Nanobody recognition of a hydrophobic surface on a moth lipid-recognition protein

The surface covered by the binder was a largely hydrophobic patch of strands and loops, rich in leucine, valine, isoleucine and proline. It belonged to the MD-2-related lipid-recognition domain-containing protein of Arctia plantaginis, and the binder was a nanobody. All structures and outcomes described here were predicted by computation, and none was checked by experiment.

Target sequence: MLRLVLLLAVFSLVKAQTTNVEQCVIHQGALPVNTYVEGCLNPPCFVEPGGDAVLHLIFNAPHLITSMETLVTVEVPGLGVLQFPLEEYAVTCNFLTNSYCPILPGEVLQYSLRLNIPAIISSITVMIEFYVVDEHKNTVMCLRVPVTVP

Starting nanobody: QVQLVETGGGLVQTGGSLRLSCKASGRTSWIFAIGWFRQAPGKERDFVAKINWRSGDTTYADSVKGRFTISRDNASNMVYLLMNNLKPEDTAVYYCAAIDFLDVLLSGNEPYDYWGQGTQVTVSS

Predicted structure:
């Protein structure tokens, strides 16, 4: 009785969280199977100046992938689109938590990223498109989410 | 903090060619664009060419279109200015300069925040 109740309670505590992200409009690509931005269920997602944005993705590999690049487009009202510099964080394969490259067709990939937001960025709301391309520049996945840095 | 160093200047005859190099170091991932400018003695600094760091999009001053080519080597943080069919009026100190991504994001302007020391180009008859 107690051991069965404890197992059910542990199973109930393992619950996926999901951020309500949008399909991309600038770039093409399927949504991830799941997107979770920590602290954010219903966008806009709030990130403090100088704070961390922490992102967890689950997405499918549609074919053999030898390498991937993560890209971030920032759409700023009245200004247009910019590419946010991810530096070493753009190497997607280094942030997979359940696999490593090369990726076999049909693998379900788990991805996690912690990105510090420069403290000088504040008082801004932007639309982000966060996407991954393979070695042939084909989009593997894309998500769109509004972010506010107060 | 971005540091820029120009090389490749020198003396060349009219109709000749030179390639200038701009080496970027420091926090180069935050560069939005690199531009080349030139300043002849007693004159204001003039825009020559620009290349956007990520997109590779290029812009040229009318006076150099078709003669000069700006390019970037992704592996080495180098920007090049290939100058062909040089004329005496191209004689100047050439500077490379960088635009910071954060200034574009926050201000909506493209200010050149970082400058190199310059390299002399002299075109003789």
């Amino acid at each position: 009785m107690l051991r069965l109740v404890l197992l059910l309670a542990v199973f109930s505590l393992v619950k996926a969280q999901t951020t309500n992200v949008e399909q991309c409009v600038i770039h093409q690509g399927a949504l991830p199977v799941n997107t979770y931005v920590e602290g954010c269920l219903n966008p806009p997602c709030f990130v403090e100046p100088g704070g961390d944005a922490v992102l967890h993705l689950i997405f499918n590999a549609p074919h053999l992938i030898t390498s991937m690049e993560t890209l971030v487009t920032v759409e700023v009202p009245g200004l247009g689109v910019l590419q946010f510099p991810l530096e070493e964080y753009a190497v997607t394969c280094n942030f997979l938590t359940n696999s490593y490259c090369p990726i076999l067709p049909g693998e379900v990939l788990q991805y996690s990223l912690r990105l510090n937001i420069p403290a000088i960025i504040s008082s801004i709301t932007v639309m982000i498109e966060f996407y991954v391309v393979d070695e042939h520049k084909n989009t593997v996945m894309c998500l769109r989410v509004p972010v506010t840095v107060p | 903090q971005v540091q820029l160093v120009e090389t490749g200047g020198g003396l060349v005859q009219t109709g000749g060619s030179l390639r200038l190099s701009c080496k970027a170091s420091g926090r180069t991932s935050w560069i939005f664009a690199i531009g080349w400018f030139r300043q002849a003695p007693g004159k204001e600094r003039d825009f020559v060419a620009k290349i956007n760091w990520r997109s590779g999009d290029t812009t040229y001053a009318d006076s150099v279109k078709g003669r000069f080519t700006i390019s970037r080597d992704n592996a080495s943080n180098m920007v090049y200015l290939l100058m062909n069919n040089l004329k005496p009026e191209d004689t100047a100190v050439y500077y490379c300069a960088a635009i910071d991504f954060l200034d574009v994001l926050l201000s909506g302007n493209e200010p050149y925040d970082y400058w190199g020391q310059g390299t002399q180009v002299t075109v003789s008859s």

Residues are numbered sequentially along each chain, not by an antibody scheme, and all mutations were in the nanobody. At the start, CDR1 and CDR2 lay along the target's Leu82 to Glu87 segment, with Trp30 of CDR1 against target Phe84, Pro85 and Pro118. CDR3 extended from that segment to target Ile120, Ile121 and Ile124.

The first variant was p.Phe32Val + p.Arg54His + p.Phe101Tyr. Phe32 of CDR1 had touched target Leu82, Arg54 of CDR2 target Gln83 and Pro85, and Phe101 of CDR3 the target stretch from Leu82 to Pro85. It ranked far worse than the start. No reliable complex emerged, so the cause could not be traced.

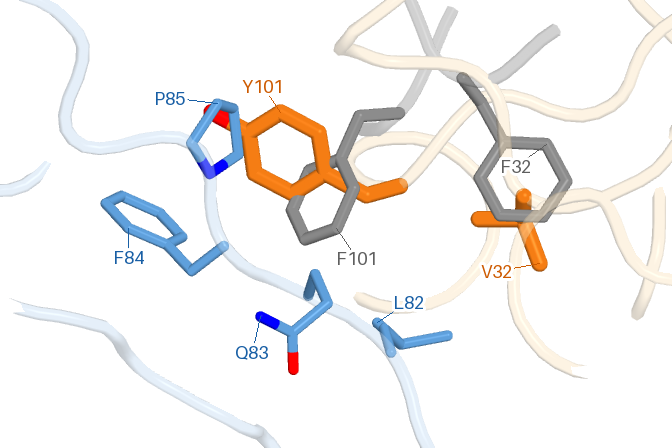
Mutations p.Phe101Tyr and p.Phe32Val beside target Leu82, Gln83, Phe84 and Pro85, with old side chains gray, new ones orange and target residues blue. In every panel, a dashed line is a polar contact in that particular model; the text counts only contacts that most of the models share.

In p.Gly108Tyr, a ring was added at a CDR3 position that had only grazed target Leu79. This was inferior to the start by the score. The tyrosine lay against target Val76 and Leu79, but binder Leu102 left target Ile120, suggesting that in this setting the ring fitted at the expense of the rest of the loop.

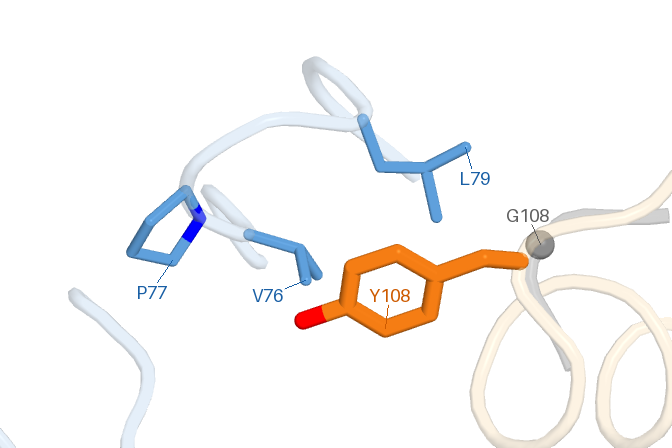
Mutation p.Gly108Tyr with target Val76, Pro77 and Leu79.

The pair p.Leu102Thr + p.Leu105Ile altered CDR3 leucines that had contacted target Ile120 and Ile121, and target Leu82, Ile121 and Ile124, respectively. It was predicted to bind much more weakly than the start. Its position on the target was uncertain; added polarity or branching near the backbone may have spoiled the hydrophobic fit.

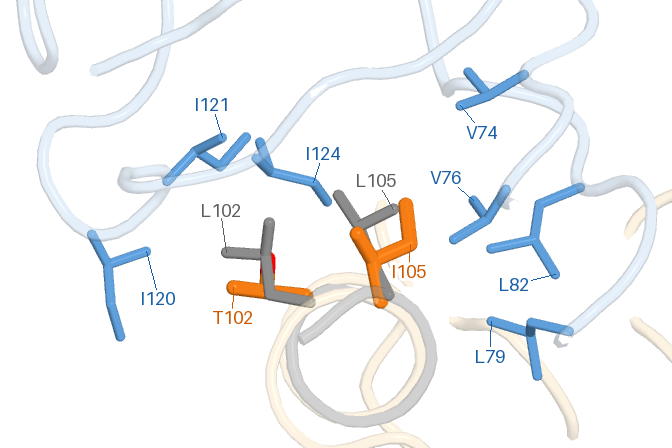
Mutations p.Leu105Ile and p.Leu102Thr, overlaid on the earlier pose, near target Leu82, Ile120, Ile121 and Ile124.

Next, p.Phe101Gly + p.Leu106Ala removed the ring covering target Leu82 to Pro85 and shortened a CDR3 leucine resting on target Ile120. The variant ranked far better and became the best design so far. Gly101 scarcely reached target Leu82, while Ala106 still met Ile120. The nanobody shifted, bringing its Ser29, Trp30 and Phe32 against target Pro85, Leu82 and Leu79, respectively, and giving up contacts with Glu87 and between Trp30 and Pro118. Less bulk probably allowed a better seating, though neither mutation was tested alone.

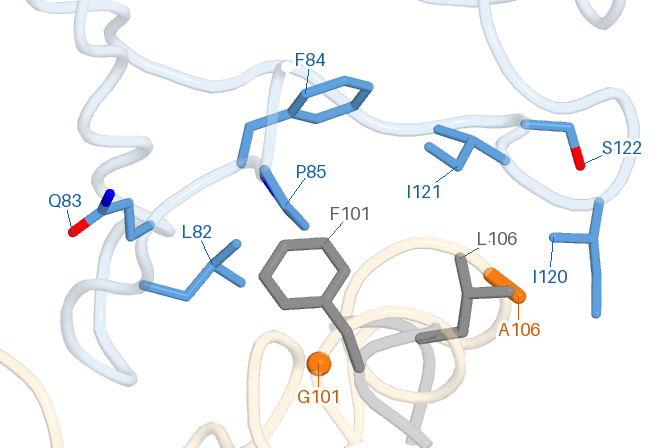
Mutations p.Phe101Gly and p.Leu106Ala with target Leu82 to Pro85 and Ile120 to Ser122.

On this new background came p.Phe32Thr + p.Gly101Asp + p.Val104Gln. Phe32 had spanned target Leu79 to Leu82, Gly101 had skimmed Leu82, and Val104 of CDR3 had touched Val76. The combination was predicted to impair binding severely. No dependable arrangement was found, plausibly because polar groups are costly to bury against such nonpolar residues.

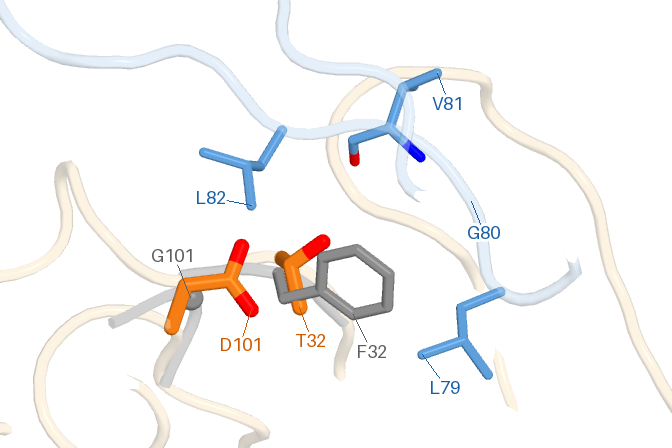
Mutations p.Phe32Thr and p.Gly101Asp, overlaid on the earlier pose, with target Leu79 to Leu82.

The mutation p.Phe32Tyr added a hydroxyl to the ring lying across target Leu79 to Leu82. It was predicted to improve binding and was carried forward. Tyr32 covered target Gly80, Val81 and Leu82 and hydrogen-bonded to the Gly80 backbone. That bond likely outweighed the loss of the ring's contact with Leu79 and of binder Val104's with Val76.

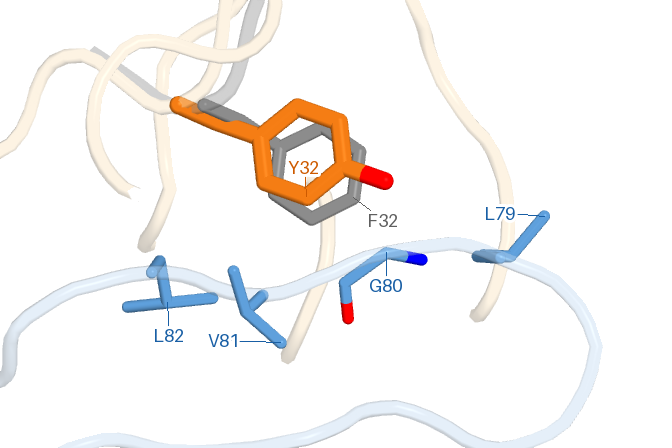
Mutation p.Phe32Tyr with target Leu79, Gly80, Val81 and Leu82.

In p.Ser55Gly + p.Leu105Tyr, the serine of CDR2 had been at the fringe of target Val81, and the leucine had sat against target Leu82 and Ile121. This variant was far inferior by the score to the best design so far. It could not be placed reliably, perhaps because tyrosine was too large for the leucine's niche, although the glycine may have contributed.

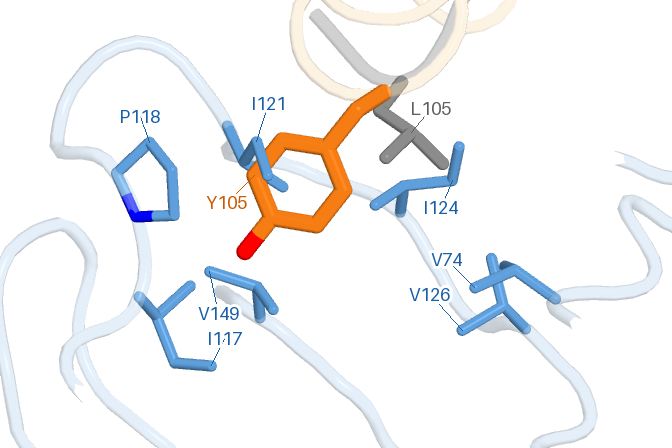
Mutation p.Leu105Tyr, overlaid on the earlier pose, among target Val74, Pro118, Ile121, Ile124 and Val126.

The variant p.Ser29Asn + p.Asn52Tyr replaced a CDR1 serine touching target Pro85 and a CDR2 asparagine that lay on target Val81 and hydrogen-bonded to its backbone. It ranked worse. Asn29 kept Pro85 and bonded to target Glu87, but Tyr52 made no stable contact and binder Trp30 left target Leu82. The missing backbone bond was a likely cost.

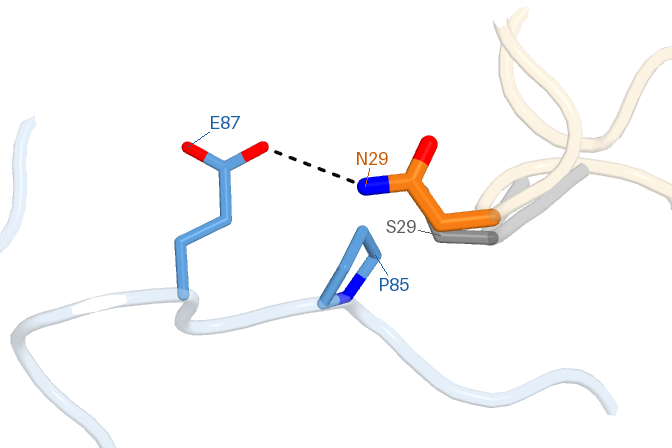
Mutation p.Ser29Asn with target Pro85 and Glu87.

Asp103 of CDR3, only marginally in contact with target Ile120, was changed in p.Asp103Pro. Predicted binding was much weaker. No convincing complex formed, and since so little contact was at stake, proline's constrained backbone may have distorted the loop.

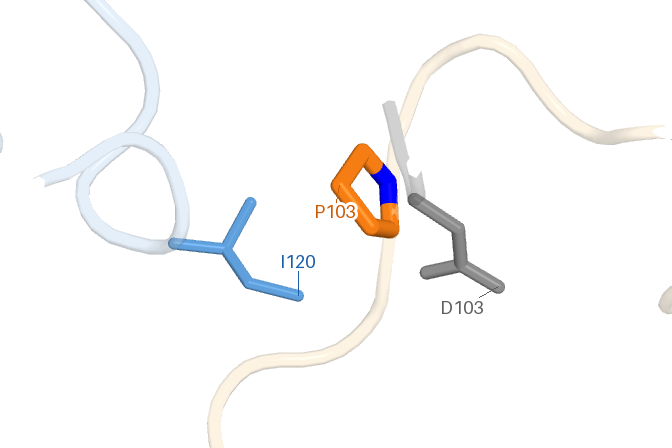
Mutation p.Asp103Pro, overlaid on the earlier pose, beside target Ile120.

With p.Tyr32Asn + p.Gly101Phe, the ring bonded to target Gly80 was removed, and the original ring returned where glycine had brushed target Leu82. The result ranked far worse. The nanobody moved: Phe101 covered target Val74 and Leu82 to Pro85, Asn32 bonded to the Gln83 backbone, and binder Arg54 formed a salt bridge with Glu87. These gains apparently could not replace the backbone bonds to target Gly80 and Val81.

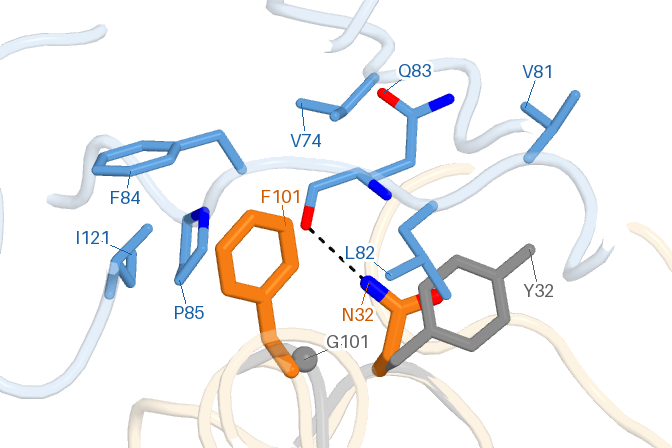
Mutations p.Tyr32Asn and p.Gly101Phe, with the old binder overlaid on the new pose, near target Val74, Val81 to Pro85 and Ile121.

The single mutation p.Leu105Thr exchanged the side chain lying against target Leu82 and Ile121. It was predicted to impair binding greatly. As with the other variants that replaced this leucine, no trustworthy pose resulted, suggesting that the niche needed both its shape and its nonpolar character.

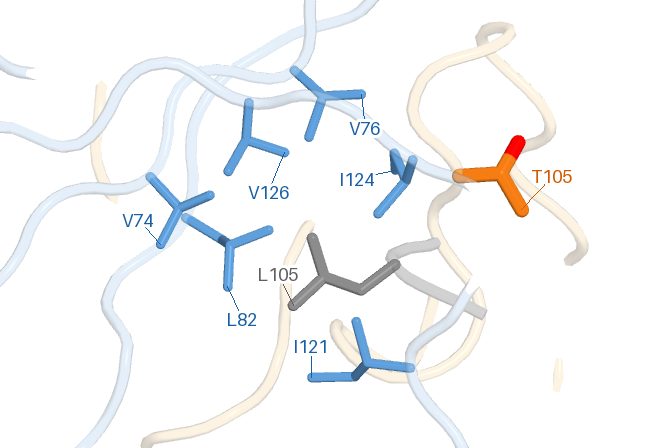
Mutation p.Leu105Thr, overlaid on the earlier pose, among target Val74, Val76, Leu82, Ile121, Ile124 and Val126.

In p.Ser29Ala, the residue touching target Pro85 lost its hydroxyl. The variant ranked about the same and was not adopted. Alanine kept the contact, so the hydroxyl seemed dispensable.

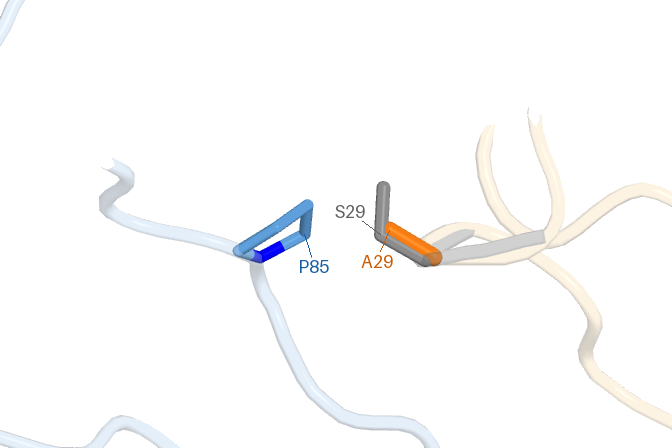
Mutation p.Ser29Ala beside target Pro85.

The charge of a CDR3 residue resting on target Leu79 was reversed by p.Glu110Lys. This was far inferior by the score. Lys110 kept that contact and bonded to the Leu79 backbone, and several contacts appeared elsewhere. However, binder Tyr32 lost its hold on target Gly80 and Trp30 left Leu82, so disturbance of CDR1 was the likely cost.

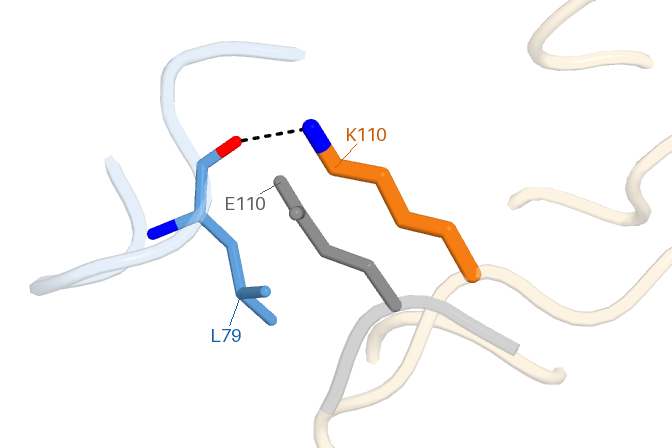
Mutation p.Glu110Lys beside target Leu79.

The combination p.Ser29Ala + p.Arg54Gln + p.Gly108Tyr changed residues that had, respectively, touched target Pro85, lain along Val81 to Gln83, and grazed Leu79. It was predicted to bind more tightly and became the best design so far. Ala29 stayed on Pro85 and Gln54 on Val81 and Gln83, while Tyr108 covered target Val76, Pro77, Leu79 and Ile124 and hydrogen-bonded to the Pro77 backbone. This tyrosine had ranked worse in the starting design, so the shifted pose or its companion mutations may have let it fit; the gain could not be assigned to one change.

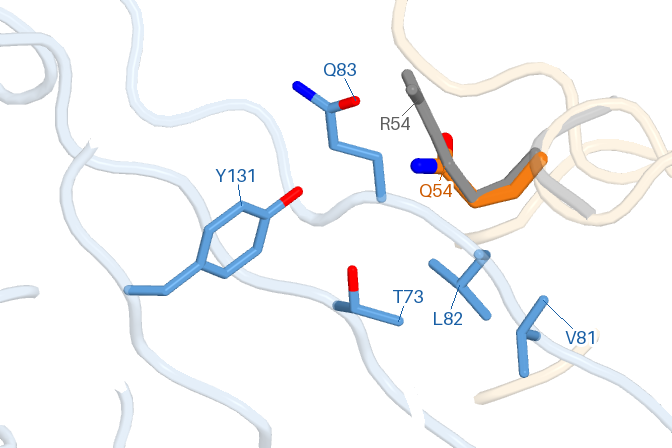
Mutation p.Arg54Gln with target Thr73, Val81, Leu82, Gln83 and Tyr131.

In p.Gly101Lys + p.Tyr108Phe, a long, charged side chain replaced the glycine near target Leu82, and the hydroxyl bonded to target Pro77 was removed. The variant ranked far worse than the best design so far. Lys101 met Leu82 and bonded to the target's Gln83 backbone, and CDR1 gained polar contacts with Glu87. Yet Phe108 retained only Ile124, and binder Tyr32 and Trp30 lost target Gly80 and Leu82, respectively. Renewed bulk at position 101 may have unseated these rings.

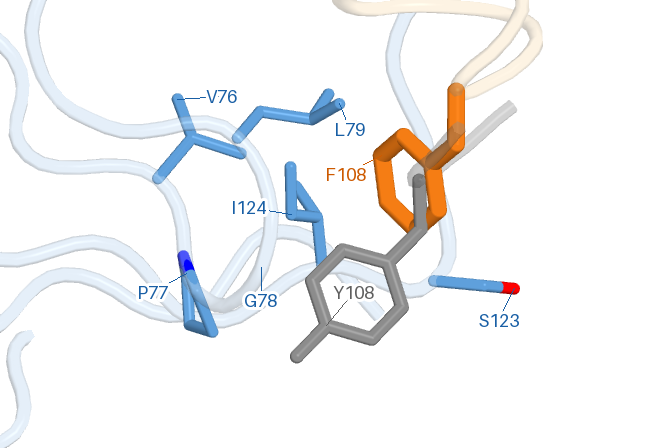
Mutation p.Tyr108Phe with target Val76 to Leu79, Ser123 and Ile124.

The variant p.Ser55Glu + p.Tyr108Phe removed the same hydroxyl and lengthened the serine bordering target Val81. It was predicted to bind more weakly. Phe108 stayed on target Val76, Leu79 and Ile124 but lost Pro77, while Glu55 bonded to the Val81 backbone and binder Asn52 no longer did. Either the lost Pro77 bond or the exchange at Val81 could have been responsible.

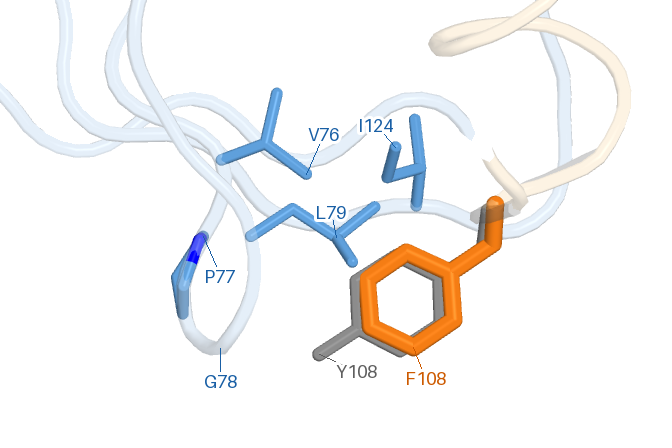
Mutation p.Tyr108Phe with target Val76, Pro77, Gly78, Leu79 and Ile124.

The best design overall was therefore p.Ser29Ala + p.Phe32Tyr + p.Arg54Gln + p.Phe101Gly + p.Leu106Ala + p.Gly108Tyr. It ranked far better than the start, and its interface was predicted with confidence.

Final nanobody: QVQLVETGGGLVQTGGSLRLSCKASGRTAWIYAIGWFRQAPGKERDFVAKINWQSGDTTYADSVKGRFTISRDNASNMVYLLMNNLKPEDTAVYYCAAIDGLDVLASYNEPYDYWGQGTQVTVSS

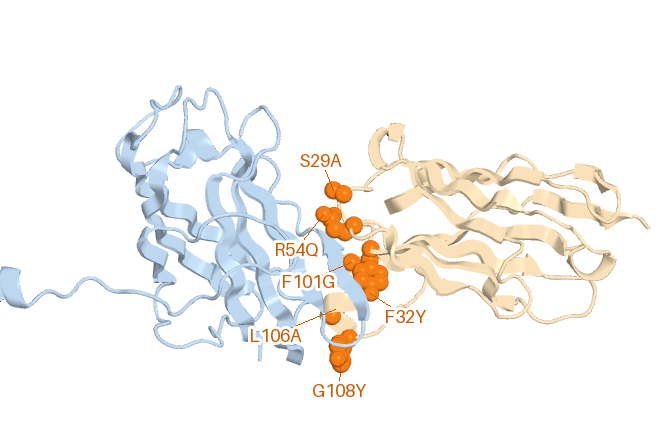
The final complex, with the target pale blue, the binder pale orange and side chains that differ from the start as orange spheres.

The predictions favored hydrophobic coverage of this target, secured by neutral hydrogen bonds to its backbone. Binder Trp30 covered target Leu82, Phe84 and Pro85, while the aliphatic Leu102, Val104, Leu105 and Ala106 covered target Val76, Leu82, Pro118, Ile120 and Ile121. Binder Tyr32, Asn52 and Tyr108 bonded to the backbone of target Gly80, Val81 and Pro77, respectively, with the evidence clearest for Tyr32 and dependent on context for Tyr108. The preferred designs had glycine at binder position 101, leucine at 105, glutamate at 110 and a small residue at 29. The models argued against polar replacements in the hydrophobic core, proline at 103, lysine at 110, and gaining contacts with target Gln83 or Glu87 at the expense of the bonds to Gly80 and Val81.